The target is a bacterial DUF1902 domain-containing protein.

Target sequence: MRNVIQSRTTGAFLAPSFEDGQPEWVMLLCEAAIVEDLETCVQLIEDHTEPFHRPQVIDLDDLYKKQEPTHG

Starting nanobody sequence: QLQLVESGGGLVQPGGSLRLSCEASGSISNINAMAWYRQAPGKQRELVAWIRNSGSTNYADSVKGRFTISRDNAKNTVYLQMNSLRPEDTAIYYCAALLNYGGFDSKHWGKGTPVTVSS

Folding the sequences together gives this model.
Amino acid sequence: MRNVIQSRTTGAFLAPSFEDGQPEWVMLLCEAAIVEDLETCVQLIEDHTEPFHRPQVIDLDDLYKKQEPTHG
Amino acid sequence: QLQLVESGGGLVQPGGSLRLSCEASGSISNINAMAWYRQAPGKQRELVAWIRNSGSTNYADSVKGRFTISRDNAKNTVYLQMNSLRPEDTAIYYCAALLNYGGFDSKHWGKGTPVTVSS
């Protein structure tokens, strides 16, 4: 499983930061932290996010399977 | 196990150039971003430049316009091109990898490569 954590409020993704002990929010999915399991995602949310963001976990492997074709 | 190996350091005159390399091997799939840090004698280690998977880069103010970080994904190698070197750039330069997990305060460090800028 490849999960990312997204802010519902801003649309940004949680990522590691070059400042020790501080995550950051990034706008590009390719910069997001990739987290292998849901339990770790929950712990990261609890430890590193504030309620303002209303974070959600997105399973990238499952997201591709659920997307509709974009052809008109 | 992740390994980072720096090379390219040495002695150079002011105004000269060096290119540092950092090759990553082993458990590289957990790397989120790569960076160069430096530590001069008696000083704290400081961030010099970083590069994310997107190709986005950033530089310390003291090196902007003189240093360039770049990446060769086929070789799992990050470079630091250092131009117009000054004595103040003298330091041990460390390659670092930011990992996707581990509490966001986990960095993996290379052993460092010394750079001396002197007449």

All structures and binding effects described here are computational predictions, and none has been measured.

The first design carries M34W in CDR1 (numbering is sequential along each chain), where binder Met34 only grazes target Phe18. Predicted affinity is essentially unchanged, and the starting sequence remains the parent, the best design so far. Tryptophan makes the same marginal contact, suggesting that its extra bulk adds little to the interface.

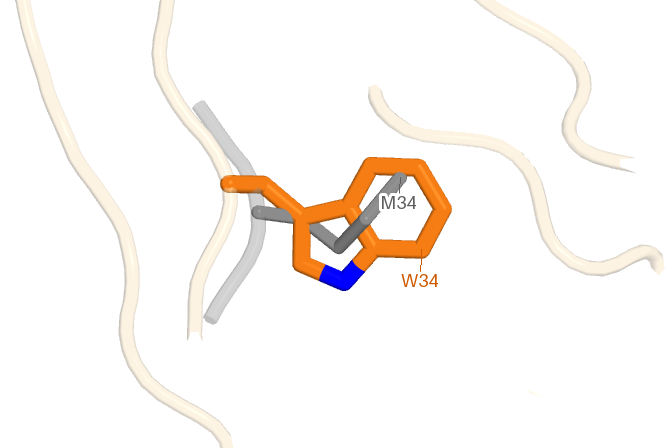
M34W, with the old side chain in gray and the new in orange; target residues, blue in close-ups, are too distant to be drawn here. Dashes in these pictures mark polar contacts in a single prediction; only those that persist from model to model count as bonds in the text.

The next design combines N32I and A33S in CDR1 with D105Y in CDR3. In the parent, Asn32 rests on target Pro16 and hydrogen bonds to the backbone of target Glu31 and Ala32, Ala33 lies against target Phe18, and Asp105 brushes target Gly21. The design comes out far behind in the prediction. No reliable complex is obtained, and although isoleucine cannot make the side-chain hydrogen bonds of asparagine, the loss cannot be assigned to one substitution.

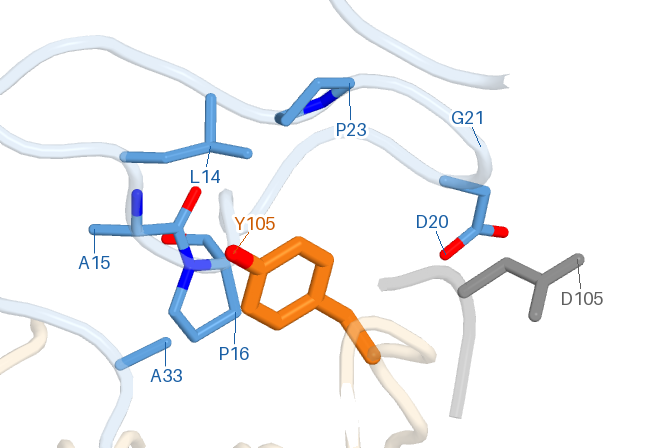
D105Y, overlaid on the parent's pose, with target residues including Pro16, Asp20, Gly21 and Pro23.

A33Y places a large aromatic ring where the binder's methyl group meets target Phe18. This design is less likely to bind, by the model. Its placement on the target is uncertain, but a plausible reading is that there is too little room beside Phe18 for tyrosine.

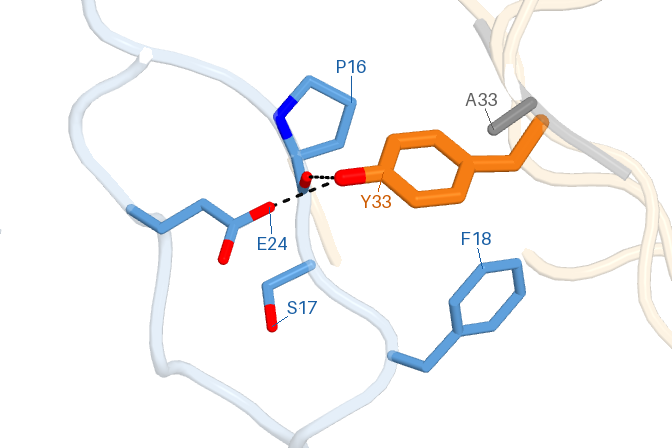
A33Y with target Pro16, Ser17, Phe18 and Glu24.

In CDR3, L98Y replaces a leucine that lies along target Pro16, Ser17 and Phe18. Predicted affinity is lower. The model settles on no clear binding mode; the longer, flat tyrosine may fit this stretch less well than a branched aliphatic side chain.

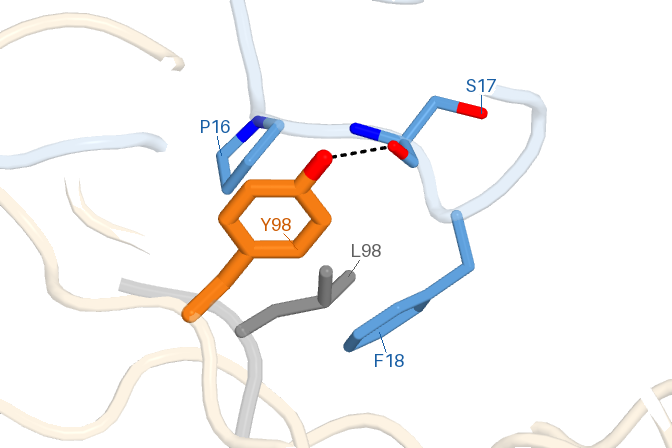
L98Y with target Pro16, Ser17 and Phe18.

M34I, W50I and G103Q alter all three CDRs together. Binder Trp50 sits against target Phe18, Met34 scarcely reaches that ring, and Gly103 has no persistent partner on the target. The combination is expected to reduce affinity greatly. Without a dependable pose the cause is unresolved, with lost aromatic packing and reduced CDR3 flexibility both possible.

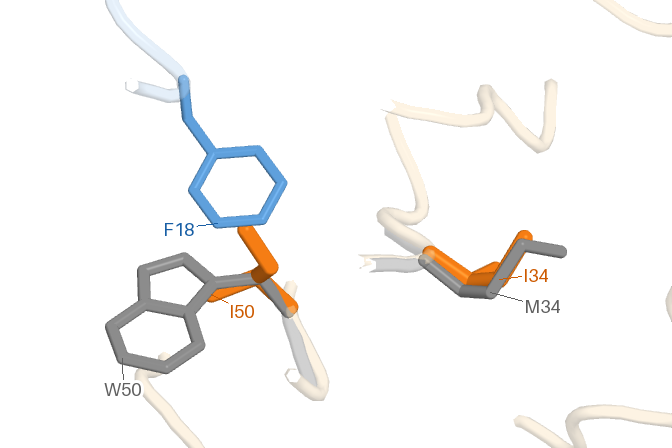
W50I and M34I, overlaid on the parent's pose, with target Phe18.

Another design joins R52K in CDR2 with Y101F and K107L in CDR3. Binder Arg52 forms a salt bridge with target Glu24, hydrogen bonds to the backbone of target Pro16 and leans on target Glu31. Binder Tyr101 makes no stable contact, while Lys107 touches target Phe18 and pairs with target Asp20. The design comes out far ahead in the prediction and becomes the parent. Lys52 keeps the Glu24 and Glu31 contacts without the backbone bond, Phe101 lightly touches target Ile34 and Val35, and Leu107 stays on Phe18 while giving up the salt bridge. Leucine may offer that ring a better nonpolar neighbor, although this comparison cannot divide the credit among the substitutions.

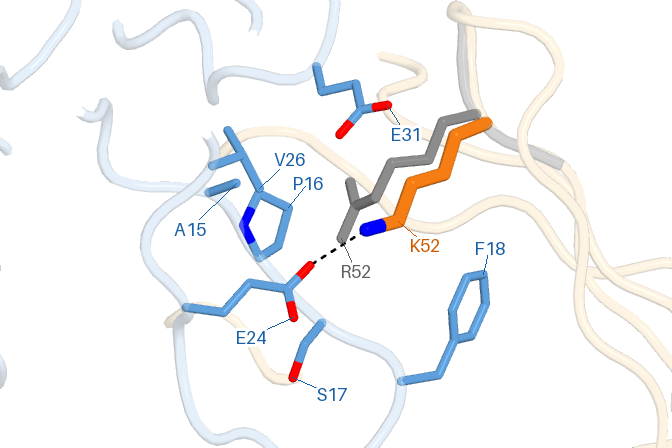
R52K with target residues including Pro16, Glu24, Val26 and Glu31.

N32I is now made alone, removing the binder amide that rests on target Pro16 and bonds to the backbone of target Glu31 and Ala32. Predicted affinity is much lower. Ile32 retains the Pro16 contact but loses the hydrogen bonds. Contacts also shift elsewhere: among other changes, binder Ser54 and Asn100 stop packing against target Glu31 and Ala33, respectively, and binder Tyr37 gains a bond to the backbone of target Phe18. The amide probably anchors CDR1 in a way that a nonpolar group of similar size cannot.

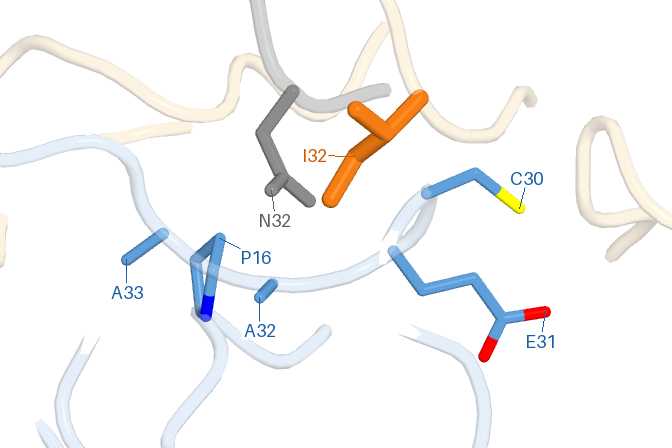
N32I with target Pro16, Cys30, Glu31, Ala32 and Ala33.

I28T changes a CDR1 residue that has no lasting contact with the target. The design comes out level in the prediction, and the parent is retained. Threonine also stays out of the interface, which likely explains the tolerance.

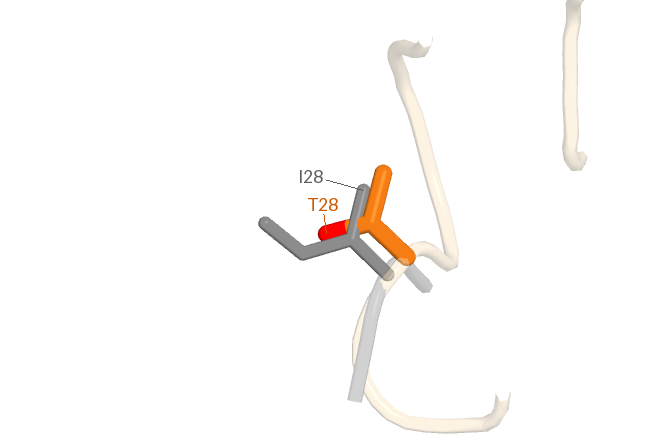
I28T, with no target residue near enough to be drawn.

F104P puts proline into CDR3. Binder Phe104 covered a largely nonpolar target patch around Leu14, Pro16, Pro23 and Leu44 in the starting complex, but has no consistent contact in the current parent. The substitution is expected to enhance affinity, and this design becomes the parent. Pro104 makes no consistent contact either, so its contacts do not explain the gain. Proline restricts the backbone and may favor a loop shape suited to binding.

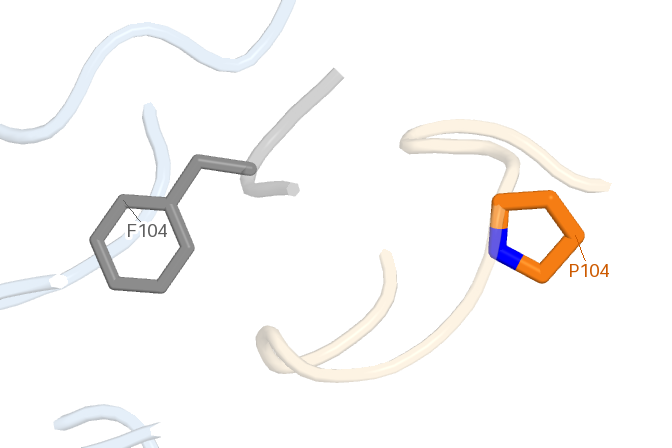
F104P, with the previous binder overlaid on the new pose and no target residue near enough to be drawn.

In CDR2, S54R replaces a serine that nestles against target Glu31 and hydrogen bonds to it. The design is much less likely to bind, by the model. Arg54 lies against target Cys30 and forms no salt bridge with Glu31, despite the complementary charge. It is probably too long to reproduce the close approach of the serine hydroxyl.

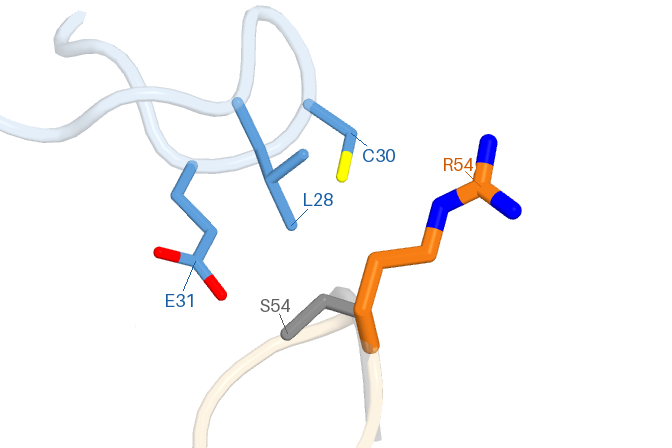
S54R with target Leu28, Cys30 and Glu31.

W50L, S54N and S106Y are introduced together. In the parent, Trp50 contacts target Phe18, Ser54 bonds to target Glu31, and Ser106 skims target Asp20 and Gly21. Predicted affinity is far lower, and the binder cannot be placed with confidence. Disturbing the serine's bond to Glu31 may contribute, but the other substitutions could matter as well.

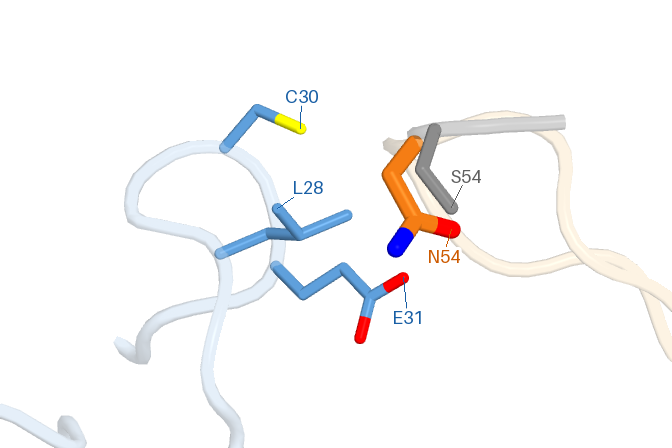
S54N, overlaid on the parent's pose, with target Leu28, Cys30 and Glu31.

S54F exchanges the same binder serine, the partner of target Glu31, for an aromatic residue. The design falls far behind the parent in the prediction. No trustworthy pose emerges, but phenylalanine is bulky and has no hydrogen bond donor in its side chain, so the result fits a preference for a small polar residue here.

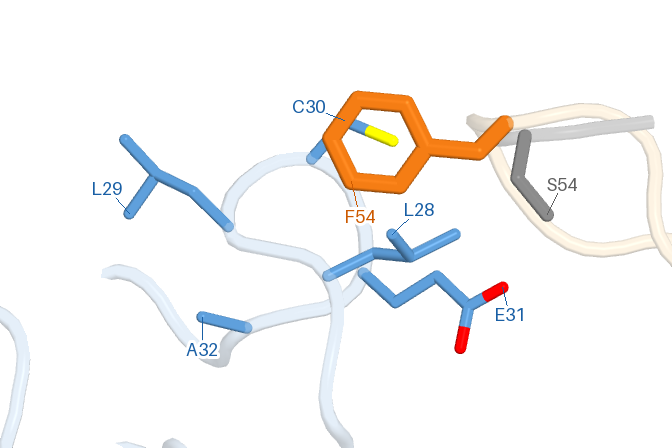
S54F, overlaid on the parent's pose, with target Leu28 through Ala32.

L107P, at the end of CDR3, replaces the leucine that rests against target Phe18. It is expected to reduce affinity sharply. Pro107 has no sustained contact with the target. Lost packing is a likely cause, and proline may also distort the local backbone.

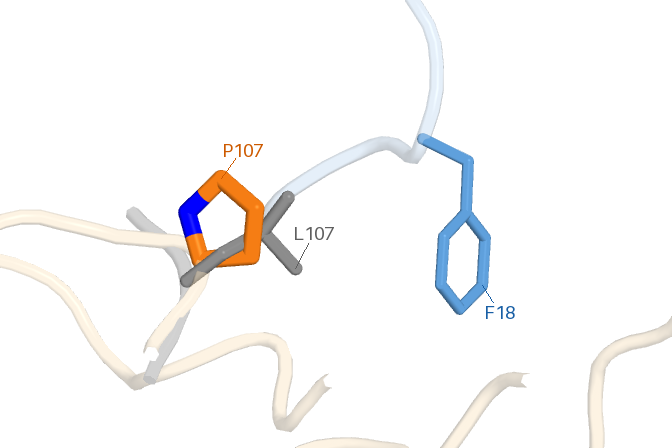
L107P with target Phe18.

W50S removes the large CDR2 ring that adjoins target Phe18. Predicted affinity is about the same, and the parent keeps tryptophan. Ser50 still contacts Phe18, suggesting that the indole is dispensable and that its removal need not explain the earlier losses in designs containing W50I or W50L.

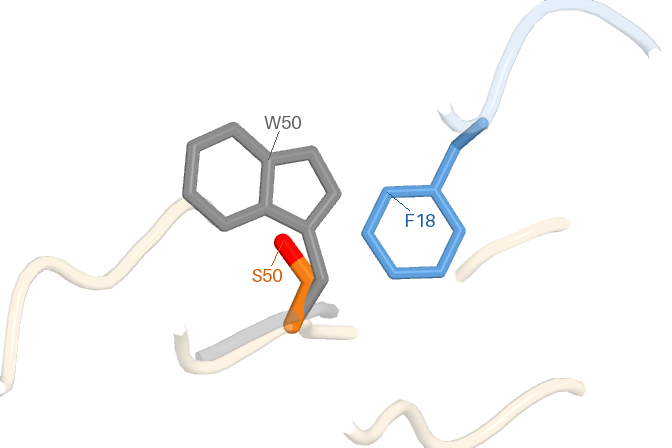
W50S with target Phe18.

F101M alters a CDR3 ring that, in the current parent, lies on target Leu14, Ala15, Pro16, Pro23, Ala33, Val35 and Leu44, much the same patch that binder Phe104 originally occupied. The design is less likely to bind, by the model. Methionine stays on the patch but no longer reaches target Ala33 or Val35. A broad, rigid ring appears to cover this surface better than a slender, flexible chain.

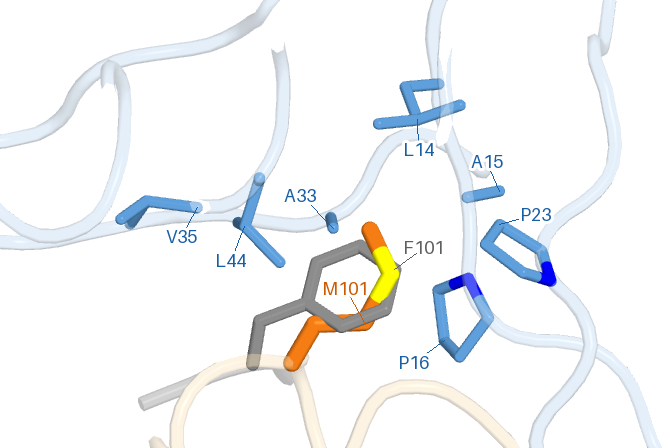
F101M with target Leu14, Ala15, Pro16, Pro23, Ala33, Val35 and Leu44.

K52R restores the starting residue where the parent's lysine now forms salt bridges with target Glu24 and Glu31. The design comes out behind in the prediction. Arginine regains the bond to the backbone of target Pro16 and keeps the Glu24 bridge, but touches Glu31 without pairing with its charge. Lysine seems better placed to engage both acids, which suggests that R52K contributed to the earlier gain.

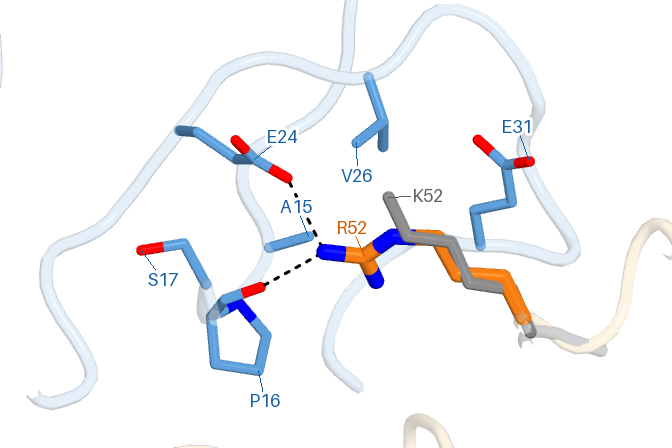
K52R with target residues including Pro16, Glu24, Val26 and Glu31.

S106N enlarges a CDR3 residue in glancing contact with target Asp20 and Gly21. Predicted affinity is lower. Asn106 instead grazes target Pro16, and such faint contacts do not readily explain the loss.

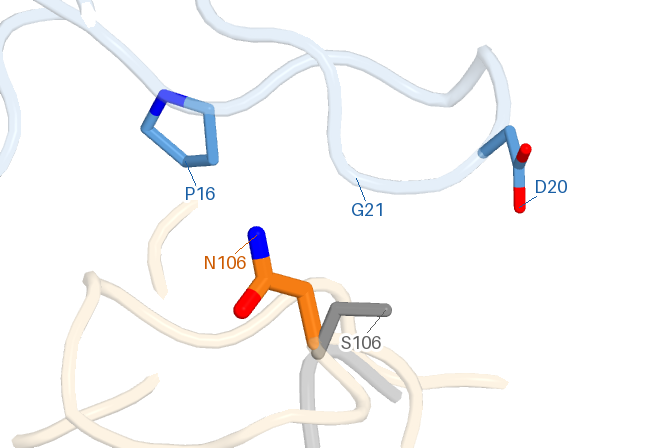
S106N with target Pro16, Asp20 and Gly21.

A35G deletes a CDR1 methyl group that presses against target Phe18. The substitution is expected to reduce affinity substantially. Gly35 hardly reaches the ring, and binder Asn53 loses its hydrogen bond to the backbone of target Cys30, although binder Tyr37 gains packing against Phe18 and a bond to its backbone. The methyl probably fills a small space beside the ring, and glycine may also loosen the binder's backbone.

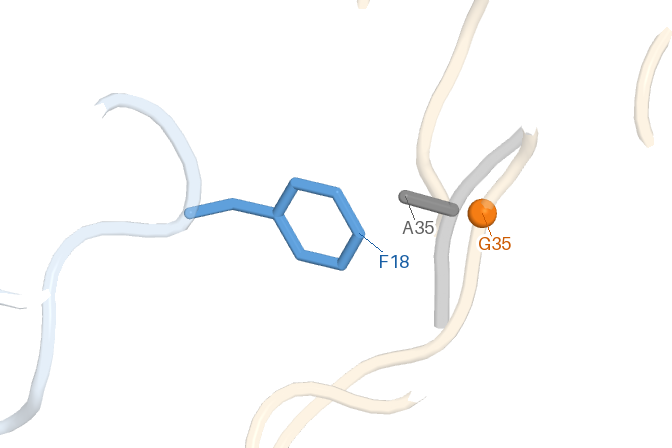
A35G with target Phe18.

A further design combines S54I, L98Y and S106F. The parent's Ser54 bonds to target Glu31, its Leu98 runs along target Pro16 to Phe18, and its Ser106 just reaches target Asp20 and Gly21. The design is far less likely to bind, by the model, and its pose is undetermined. The result agrees with the earlier losses from L98Y and from replacing Ser54, though the individual effects cannot be separated.

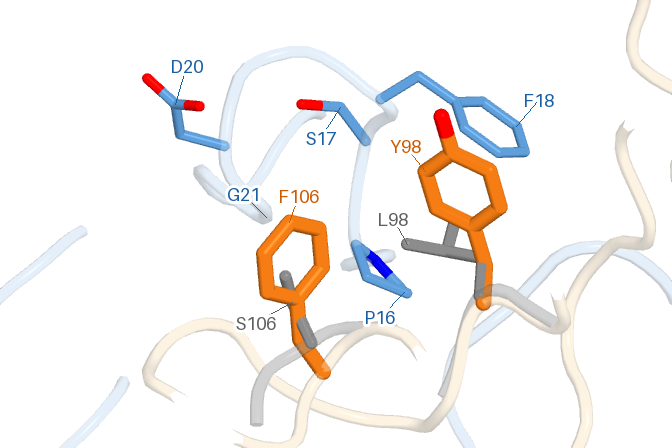
L98Y and S106F, overlaid on the parent's pose, with target Pro16, Ser17, Phe18, Asp20 and Gly21.

The best design overall carries R52K, Y101F, F104P and K107L. It comes out far ahead of the starting nanobody in the prediction, and its interface is modelled with confidence.

Final sequence: QLQLVESGGGLVQPGGSLRLSCEASGSISNINAMAWYRQAPGKQRELVAWIKNSGSTNYADSVKGRFTISRDNAKNTVYLQMNSLRPEDTAIYYCAALLNFGGPDSLHWGKGTPVTVSS

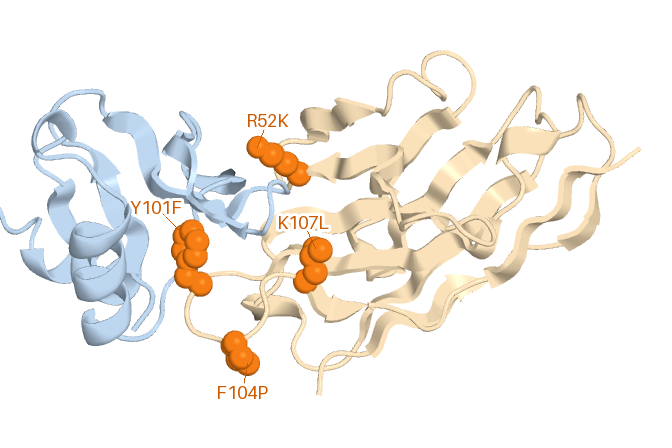
The whole final complex, with the target in pale blue, the binder in pale orange and the side chains that differ from the start as orange spheres.

Against this target, the predictions favor closely fitted nonpolar packing alongside precisely placed polar groups. Target Phe18 is surrounded by binder Ala33, Ala35, Leu47, Trp50, Leu98 and Leu107. Size and shape appear to matter here: alanine is preferred to tyrosine at 33 and to glycine at 35, and leucine to tyrosine at 98 and to proline at 107, whereas position 50 tolerates serine. The target patch around Leu14, Pro23 and Leu44 favors the ring of binder Phe101 over methionine, and proline is favored at nearby binder position 104, perhaps for its effect on the loop.

On the polar side, the predictions favor binder Asn32 against the backbone of target Glu31 and Ala32, Lys52 between target Glu24 and Glu31, and the small hydroxyl of Ser54 beside target Glu31. Binder Asn53 and Asn100 also bond to the target backbone, although neither is varied here. The single substitutions most strongly disfavored are those that make binder position 32 nonpolar, put a bulky residue at 54, or withdraw packing from target Phe18 with glycine at 35 or proline at 107.